The target is a conserved archaeal protein.

Target sequence: MVEAYLLILARKGRSIDLANKLMRMHWIKKLDLTQGEYDLIAEITAKNENKLVNIVHENIEKLGDVELISPLIVRY

Starting nanobody, numbered sequentially along the chain rather than by an antibody scheme: QVQLVETGGGLVQAGGSLRLSCAASGNISSIFLMGWFRQAPGKQRELVAAINNGGVTMYADSVKGRFTISRDNTKGSVYLQMNSLKPEDTAVYYCAALLEDDPDPNNYYWGRGTQVTVSS

Modelled complex:
């Protein structure tokens, strides 16, 4: 299992809509609404780093509500 | 369809606590997300907290550490424990739900609301 924190900037006015879509994803462990440079912080898990990259690119970045994602992979 | 009924609102002094309850009825097995929004007079309705059917939570920044959302999927109930209340928390609190199979993934079903008033 691999864990990551995703720093997410939503398109203007879309952060709640994006959060609702992310809350439907089974790999979400925690989601926080934030103030500042990013709108959301998501904690996610994946079976390996290849799956993690695929989640970011295929399941999140392709949503119409995303402006930017900065993934931070947890190192042990 | 689902119907949502809120209880537990009232008047409380700053620093106090309240616990809101929301009971769902109707097609409760299709509820994916339950949560709470609030609206103060002259302001837009804002998310307070939500919890999905897997127990994953999200909170507005202004309530983190003070409010706790919980859910009983068996009863179709959601709860909001509100501690360390501030006058800024004064609002009508609405229970809300998202259904799993709704064509619009952001189509909330709303309760009628319950008033929370925090006096200084």
């Amino acid at each position: 299992m691999v864990e990551a924190y995703l720093l997410i900037l939503a398109r203007k006015g879309r952060s709640i809509d994006l959060a609702n879509k992310l809350m439907r994803m089974h790999w979400i462990k925690k989601l926080d609404l934030t103030q500042g440079e990013y709108d959301l912080i998501a904690e996610i898990t994946a079976k390996n780093e290849n799956k993690l990259v695929n989640i970011v690119h295929e399941n999140i970045e392709k949503l119409g509500d995303v402006e930017l994602i900065s993934p931070l992979i947890v190192r042990y | 369809q689902v119907q949502l009924v809120e209880t537990g609102g009232g008047l409380v002094q700053a620093g106090g606590s309240l616990r809101l309850s929301c009971a769902a009825s109707g097609n409760i097995s299709s509820i994916f997300l339950m949560g709470w929004f609030r609206q103060a007079p002259g302001k837009q309705r804002e998310l307070v907290a939500a919890i999905n059917n897997g127990g994953v939570t999200m909170y507005a920044d202004s309530v983190k550490g003070r409010f706790t959302i919980s859910r009983d999927n068996t009863k179709g109930s959601v709860y909001l424990q509100m501690n360390s209340l501030k006058p800024e928390d004064t609002a009508v609190y609405y229970c809300a739900a998202l259904l799993e199979d709704d064509p619009d993934p952001n189509n909330y079903y709303w309760g009628r609301g319950t008033q929370v008033t925090v006096s200084s």

All structures and effects on binding described here are inferred by computation, and none has been measured.

## Mutant 1: N52M+M58F

Both mutations fall in the binder's CDR2. Asn52 packs against the target's Met23 and hydrogen-bonds to its backbone, while Met58 lies against target Ala19, Met23 and Leu31. Predicted binding is far weaker, and no reliable pose emerges. Methionine cannot replace the amide's hydrogen bond, and a rigid phenyl ring may fit poorly where a flexible chain lay, but either mutation could be responsible.

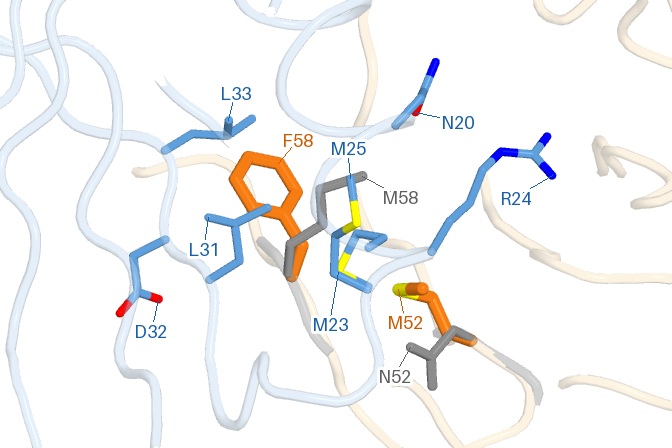
N52M+M58F overlaid on the starting pose near target Met23 and Leu31, with old side chains gray, new ones orange and target residues blue. These views use one predicted model apiece and draw its polar contacts as dashes; the text goes by what most predictions agree on, which may be fewer bonds.

## Mutant 2: A50W+Y108L

The binder's Ala50, in CDR2, only grazes target Met23, whereas Tyr108, in CDR3, packs against and hydrogen-bonds to target Asn20. The pair gives much weaker predicted binding and an uncertain placement. Tryptophan may be too large for the space beside the target helix, and leucine has no hydroxyl to offer Asn20.

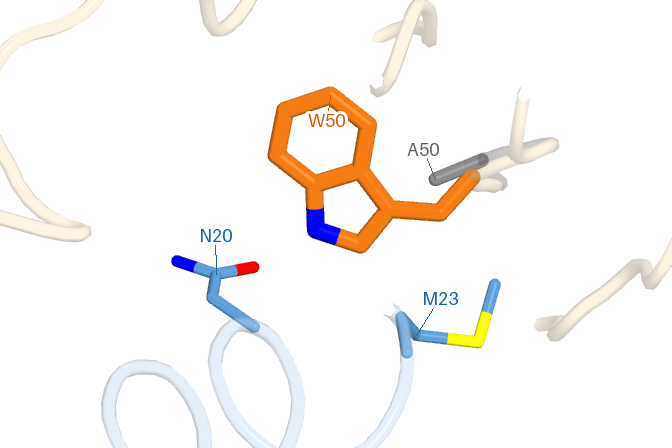
A50W overlaid on the starting pose beside target Asn20 and Met23.

## Mutant 3: F32Y+Y108E

Phe32, in the binder's CDR1, rests against target Met23 and Arg24, and is changed together with Tyr108, the partner of target Asn20. Binding is predicted to be far weaker, with no dependable model of the complex. The added hydroxyl at 32 could be awkward to bury, while glutamate at 108 trades a packing surface for a charge; their effects cannot be separated.

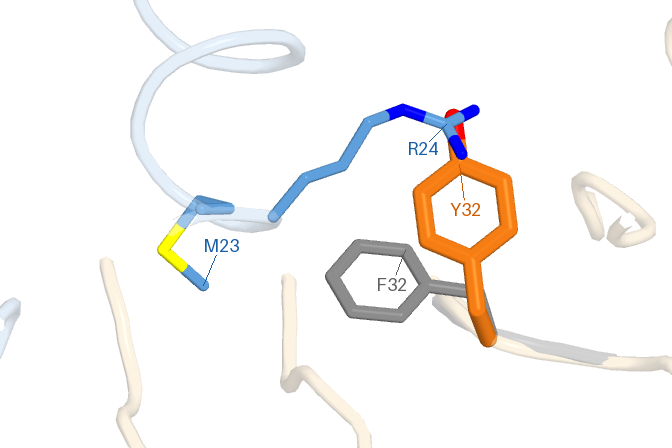
F32Y overlaid on the starting pose next to target Met23 and Arg24.

## Mutant 4: L33I+A50K

These binder residues both face target Met23, with Leu33 of CDR1 packing against it and Ala50 making marginal contact. Predicted binding weakens sharply, and the nanobody finds no convincing position. Isoleucine moves the branch point toward the backbone, and lysine brings a long, charged chain to a nonpolar spot. Either might disturb the fit around the methionine.

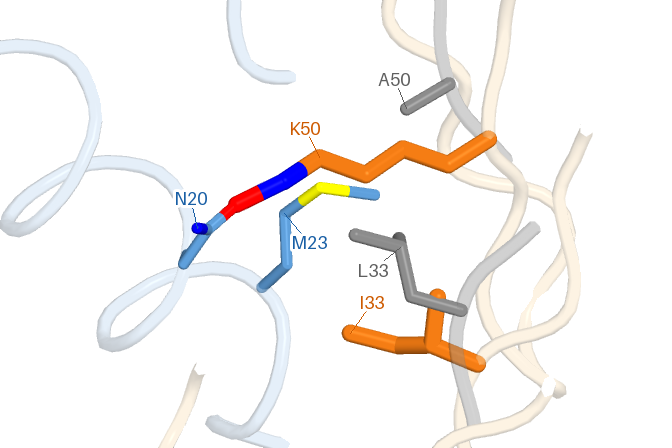
L33I+A50K near target Asn20 and Met23.

## Mutant 5: F32Y+N106G

Here the change to binder Phe32, which covers target Met23 and Arg24, is paired with one at Asn106, a CDR3 residue that touches target Asp17 and hydrogen-bonds to Asn20. The result is much weaker predicted binding without a trustworthy pose. Glycine removes the side chain at 106, although F32Y, shared with mutant 3, is an equally plausible cause.

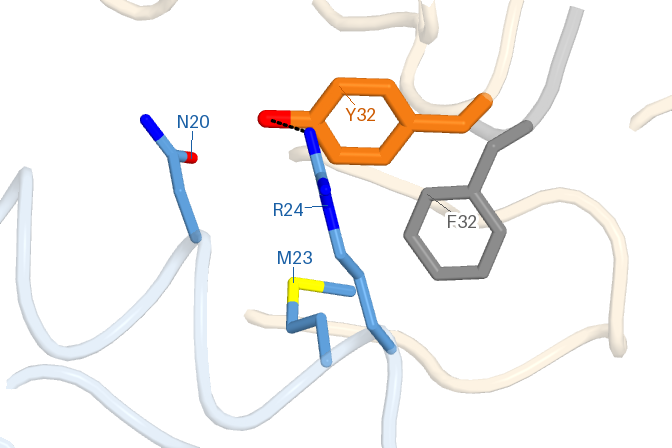
F32Y with target Asn20, Met23 and Arg24.

## Mutant 6: P105K

The binder's Pro105, in CDR3, packs against target Lys21 and Arg24, and its backbone hydrogen-bonds to Arg24. Predicted binding is essentially unchanged, so the starting design remains the running best. Lys105 only brushes Arg24, and binder Asn106 loses its hydrogen bond to target Asn20. That these losses cost so little suggests that this stretch of the loop is tolerant.

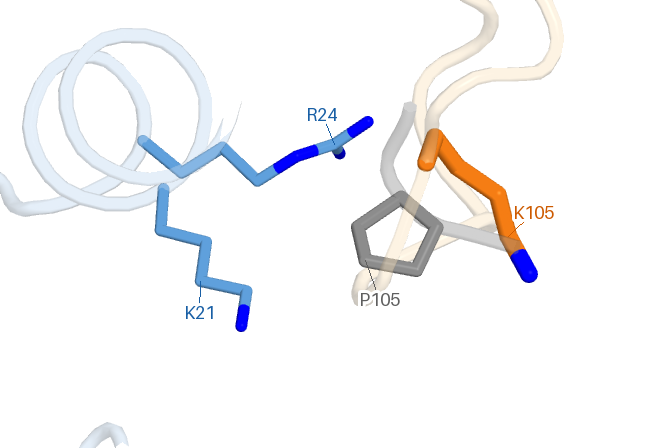
P105K beside target Lys21 and Arg24.

## Mutant 7: L33V

This mutation shortens binder Leu33, which leans on target Met23. Predicted binding is weaker, and the pose becomes uncertain. Valine may not reach the methionine, or branching next to the backbone, a feature it shares with the isoleucine of mutant 4, may suit this position poorly.

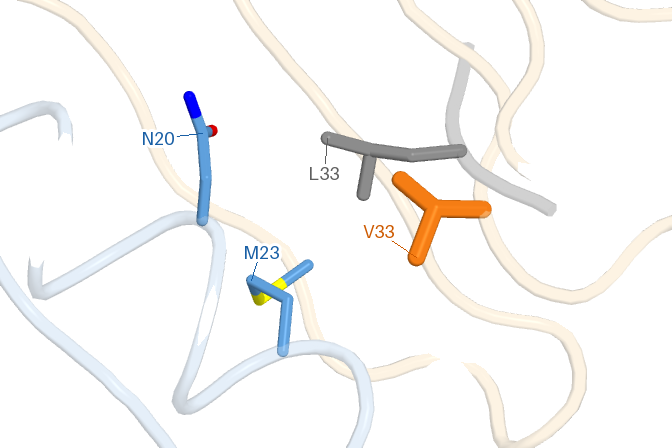
L33V near target Asn20 and Met23.

## Mutant 8: F32D+M58V

Binder Phe32 and Met58 both contact target Met23, the former also reaching Arg24 and the latter Ala19 and Leu31. Replacing them leaves predicted binding far weaker and the complex poorly defined. Although aspartate could in principle pair with Arg24, both substitutions remove nonpolar surface, which probably leaves Met23 less well covered.

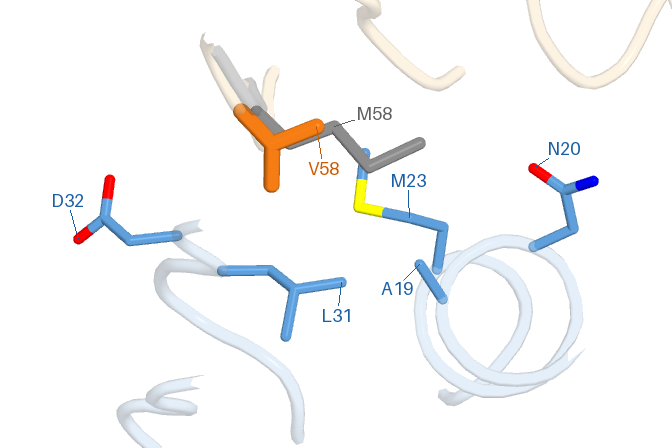
M58V overlaid on the starting pose among target Ala19, Met23 and Leu31.

## Mutant 9: Y59V+N106D

Tyr59, in the binder's CDR2, lies just within reach of target Leu31 and Leu33, and Asn106 sits against target Asp17 and Asn20. A large fall in predicted binding follows, with no reliable placement. Aspartate at 106 would bring a negative charge next to Asp17, making repulsion a reasonable explanation, though the pair does not isolate it.

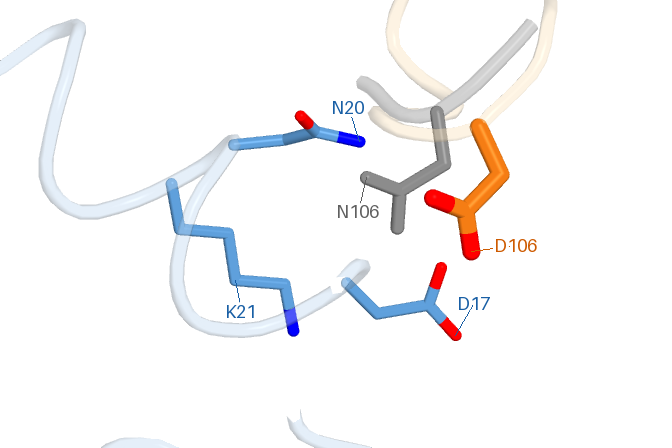
N106D overlaid on the starting pose near target Asp17, Asn20 and Lys21.

## Mutant 10: L99N

Leu99, in the binder's CDR3, hydrogen-bonds to target Arg24 through its backbone. This mutant is predicted to bind much more weakly and has no settled pose. The contacts do not explain the result, since asparagine has the same backbone groups. The leucine side chain may help hold the loop in shape.

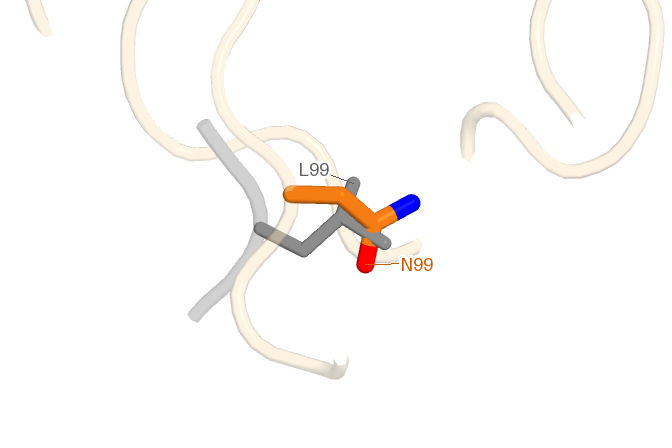
L99N, with no target residue close enough to be drawn.

## Mutant 11: F32L

Binder Phe32, lying against target Met23 and Arg24, is now changed alone. Predicted binding is far weaker, and no credible complex forms in the model. Hydrophobicity alone thus seems insufficient. A flat ring can pack well on both methionine and arginine, and the tyrosine and aspartate mutants, though each carries a second mutation, are consistent with a preference for phenylalanine itself.

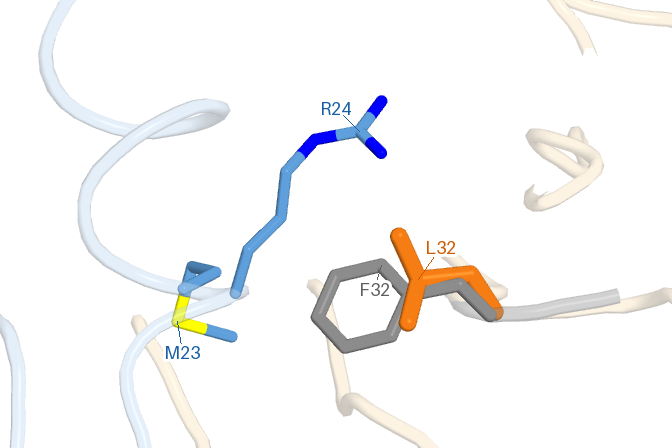
F32L next to target Met23 and Arg24.

## Mutant 12: L98Y

The binder's Leu98, in CDR3, packs against Asn20 of the target helix. With tyrosine in its place, predicted binding is much weaker and the pose is unresolved. The larger, stiffer side chain may crowd a site that binder Asn106 and Tyr108 also occupy.

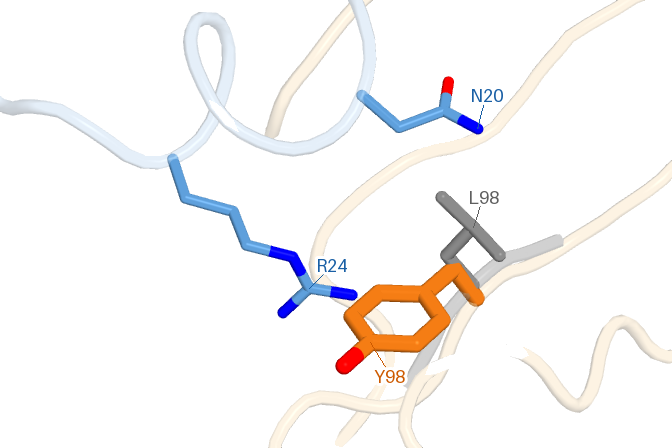
L98Y overlaid on the starting pose near target Asn20 and Arg24.

## Mutant 13: Y59V+P105G

Binder Tyr59 makes only glancing contact with target Leu31 and Leu33, while Pro105 engages target Lys21 and Arg24. Predicted binding is stronger, and this mutant becomes the running best, carrying both mutations forward.

Val59 forms a backbone-to-backbone hydrogen bond with target Leu33, and binder Thr57 does the same with target Leu31, as though CDR2 were pairing with the target's strand. Gly105 barely reaches target Asn20 and Arg24, and binder Lys64 comes close to the like charge of target Lys30. The strand pairing probably outweighs these costs, but neither mutation can be credited alone. The result also shows that Val59 can be accommodated, which points toward N106D as the problem in mutant 9.

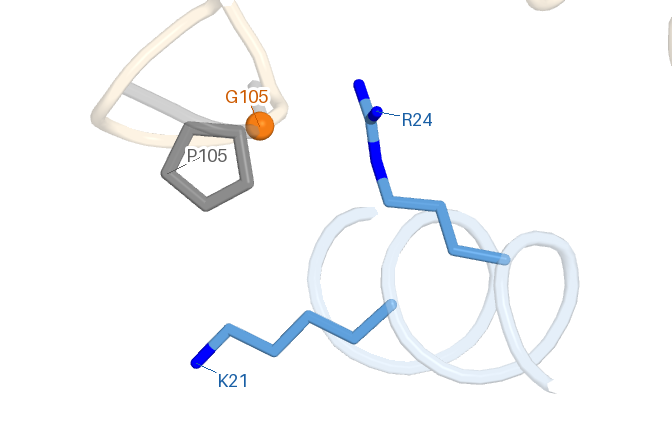
P105G beside target Lys21 and Arg24.

## Mutant 14: N52D+L98P

Binder Asn52 hydrogen-bonds to the backbone of target Met23, and Leu98 lies against target Asn20. Relative to the new running best, predicted binding is far weaker, with no dependable pose. Aspartate, like the methionine tried earlier, lacks the amide that could donate a hydrogen bond to a backbone carbonyl. Proline may also distort CDR3, so the cause remains ambiguous.

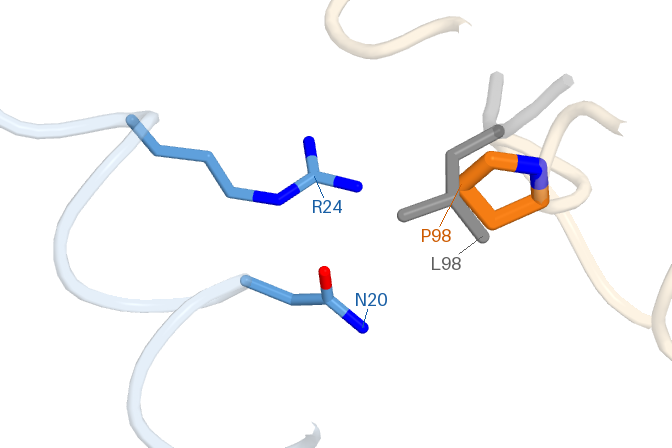
L98P overlaid on the running best's pose near target Asn20 and Arg24.

## Mutant 15: V59K

The binder's Val59 is joined to target Leu33 through a backbone hydrogen bond. Lysine gives stronger predicted binding and is kept in the running best. The backbone of Lys59 now bonds to target Leu31 as well as Leu33, and binder Met58 extends its packing to target Leu33. Target Asp32 is nearby and might favor a positive charge, but Lys59 forms no salt bridge in the model, so closer strand pairing is the better supported explanation.

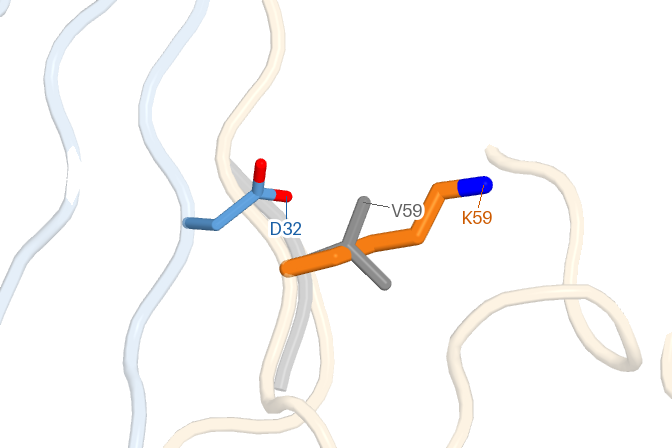
V59K near target Asp32.

## Mutant 16: K59Y

This mutation restores the original tyrosine in place of binder Lys59, whose backbone pairs with target Leu31 and Leu33, while retaining Gly105. Predicted binding becomes weaker. Tyr59 loses those hydrogen bonds and scarcely touches target Leu33, much as in the starting design. Since valine and lysine both permit pairing, the bulky ring seems to keep the backbones apart, and Gly105 does not make up for it.

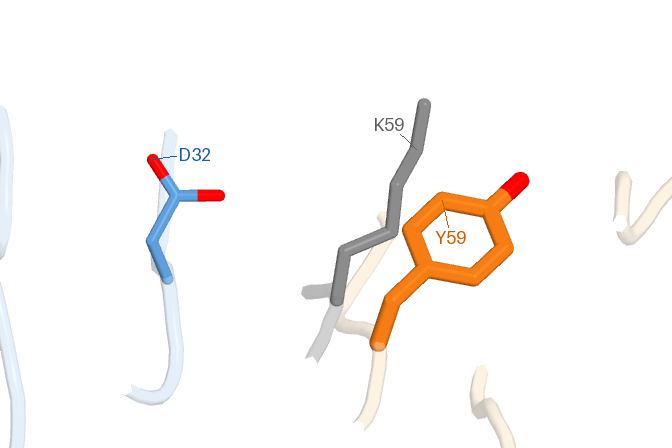
K59Y near target Asp32.

## Mutant 17: T57A

Thr57, in the binder's CDR2, shares a backbone hydrogen bond with target Leu31. The alanine mutant has weaker predicted binding. Ala57 only skims target Met23 and Leu31, and the losses spread: binder Lys59 no longer bonds to Leu31, Val56 leaves target Lys29, and Tyr108 stops packing on target Asn20. Threonine favors an extended backbone more than alanine does, so it probably holds this segment in a shape suited to pairing.

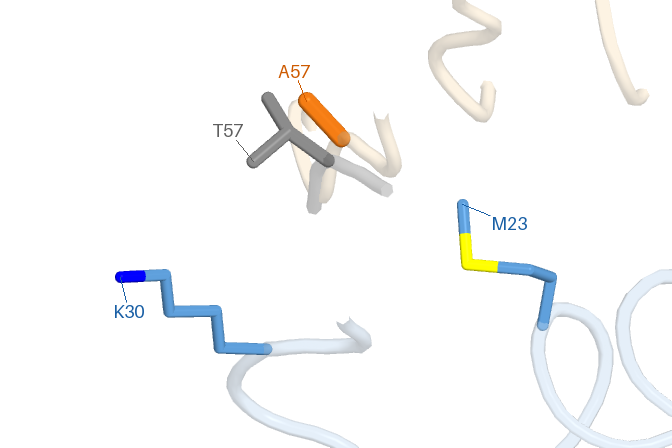
T57A with target Met23 and Lys30.

## Mutant 18: A50S+M58L

In the running best, binder Ala50 grazes target Met23, and Met58 spans target Ala19, Met23, Leu31 and Leu33. Predicted binding is far weaker for this pair. Ser50 makes only slight contact with target Asn20 and Met23, while Leu58 gives up Ala19 and picks up target Asp32. The binder's Leu33 gains packing on Met23, but its Leu47 leaves target Leu33, and both Thr57 and Lys59 lose their backbone bonds to target Leu31. Branched leucine may shift CDR2 along the strand, although a contribution from serine cannot be excluded.

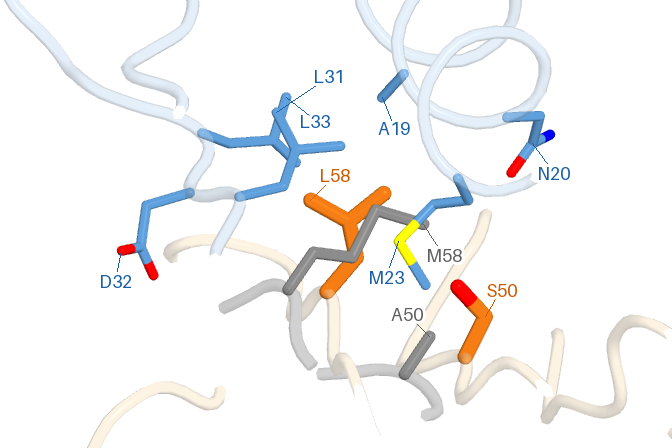
A50S+M58L among target Ala19, Met23, Leu31 and Leu33.

## What the predictions favor

The best design overall is mutant 15, which differs from the start by Y59K+P105G. Its predicted binding is far stronger than that of the starting nanobody, and its interface is modelled with moderate confidence.

Final sequence: QVQLVETGGGLVQAGGSLRLSCAASGNISSIFLMGWFRQAPGKQRELVAAINNGGVTMKADSVKGRFTISRDNTKGSVYLQMNSLKPEDTAVYYCAALLEDDPDGNNYYWGRGTQVTVSS

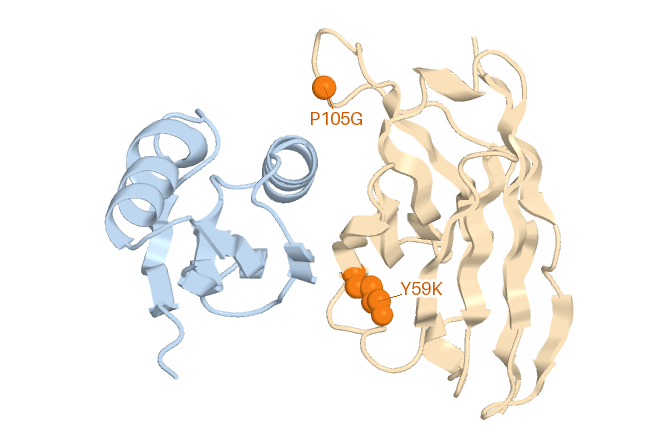
The whole final complex, with the target pale blue, the binder pale orange and the positions of Y59K+P105G as orange spheres.

Along the target's strand, the predictions favor backbone pairing. Binder Thr57 bonds to target Leu31, Lys59 to Leu31 and Leu33, and Asp61 to Leu33. Threonine is preferred to alanine at 57, and lysine to valine or tyrosine at 59. Framework residues support this edge, with Leu47 packing on target Ile16 and Leu33 and Lys64 forming a salt bridge with Asp32, though neither was varied.

Around target Met23, they favor closely fitted, mostly nonpolar side chains: the ring of binder Phe32, the flexible Met58, Val56 and a small Ala50, with the amide of Asn52 reaching the target backbone. The evidence for 50, 52 and 58 comes only from paired mutations. Binder Leu33 is also worth keeping, although it is not a main contact in the final model.

On the rest of the helix, binder Leu98, Asn106 and Tyr108 gather around target Asn20, while the backbones of Leu99 and Glu100 hold Arg24. Leucine is favored at both 98 and 99, and uncharged hydrogen-bonding side chains appear to suit 106 and 108, whereas 105 is permissive. The predictions argue against extra bulk at 50 or 98, a negative charge beside target Asp17, loss of nonpolar cover over Met23, and any change that loosens CDR2 from the target's strand.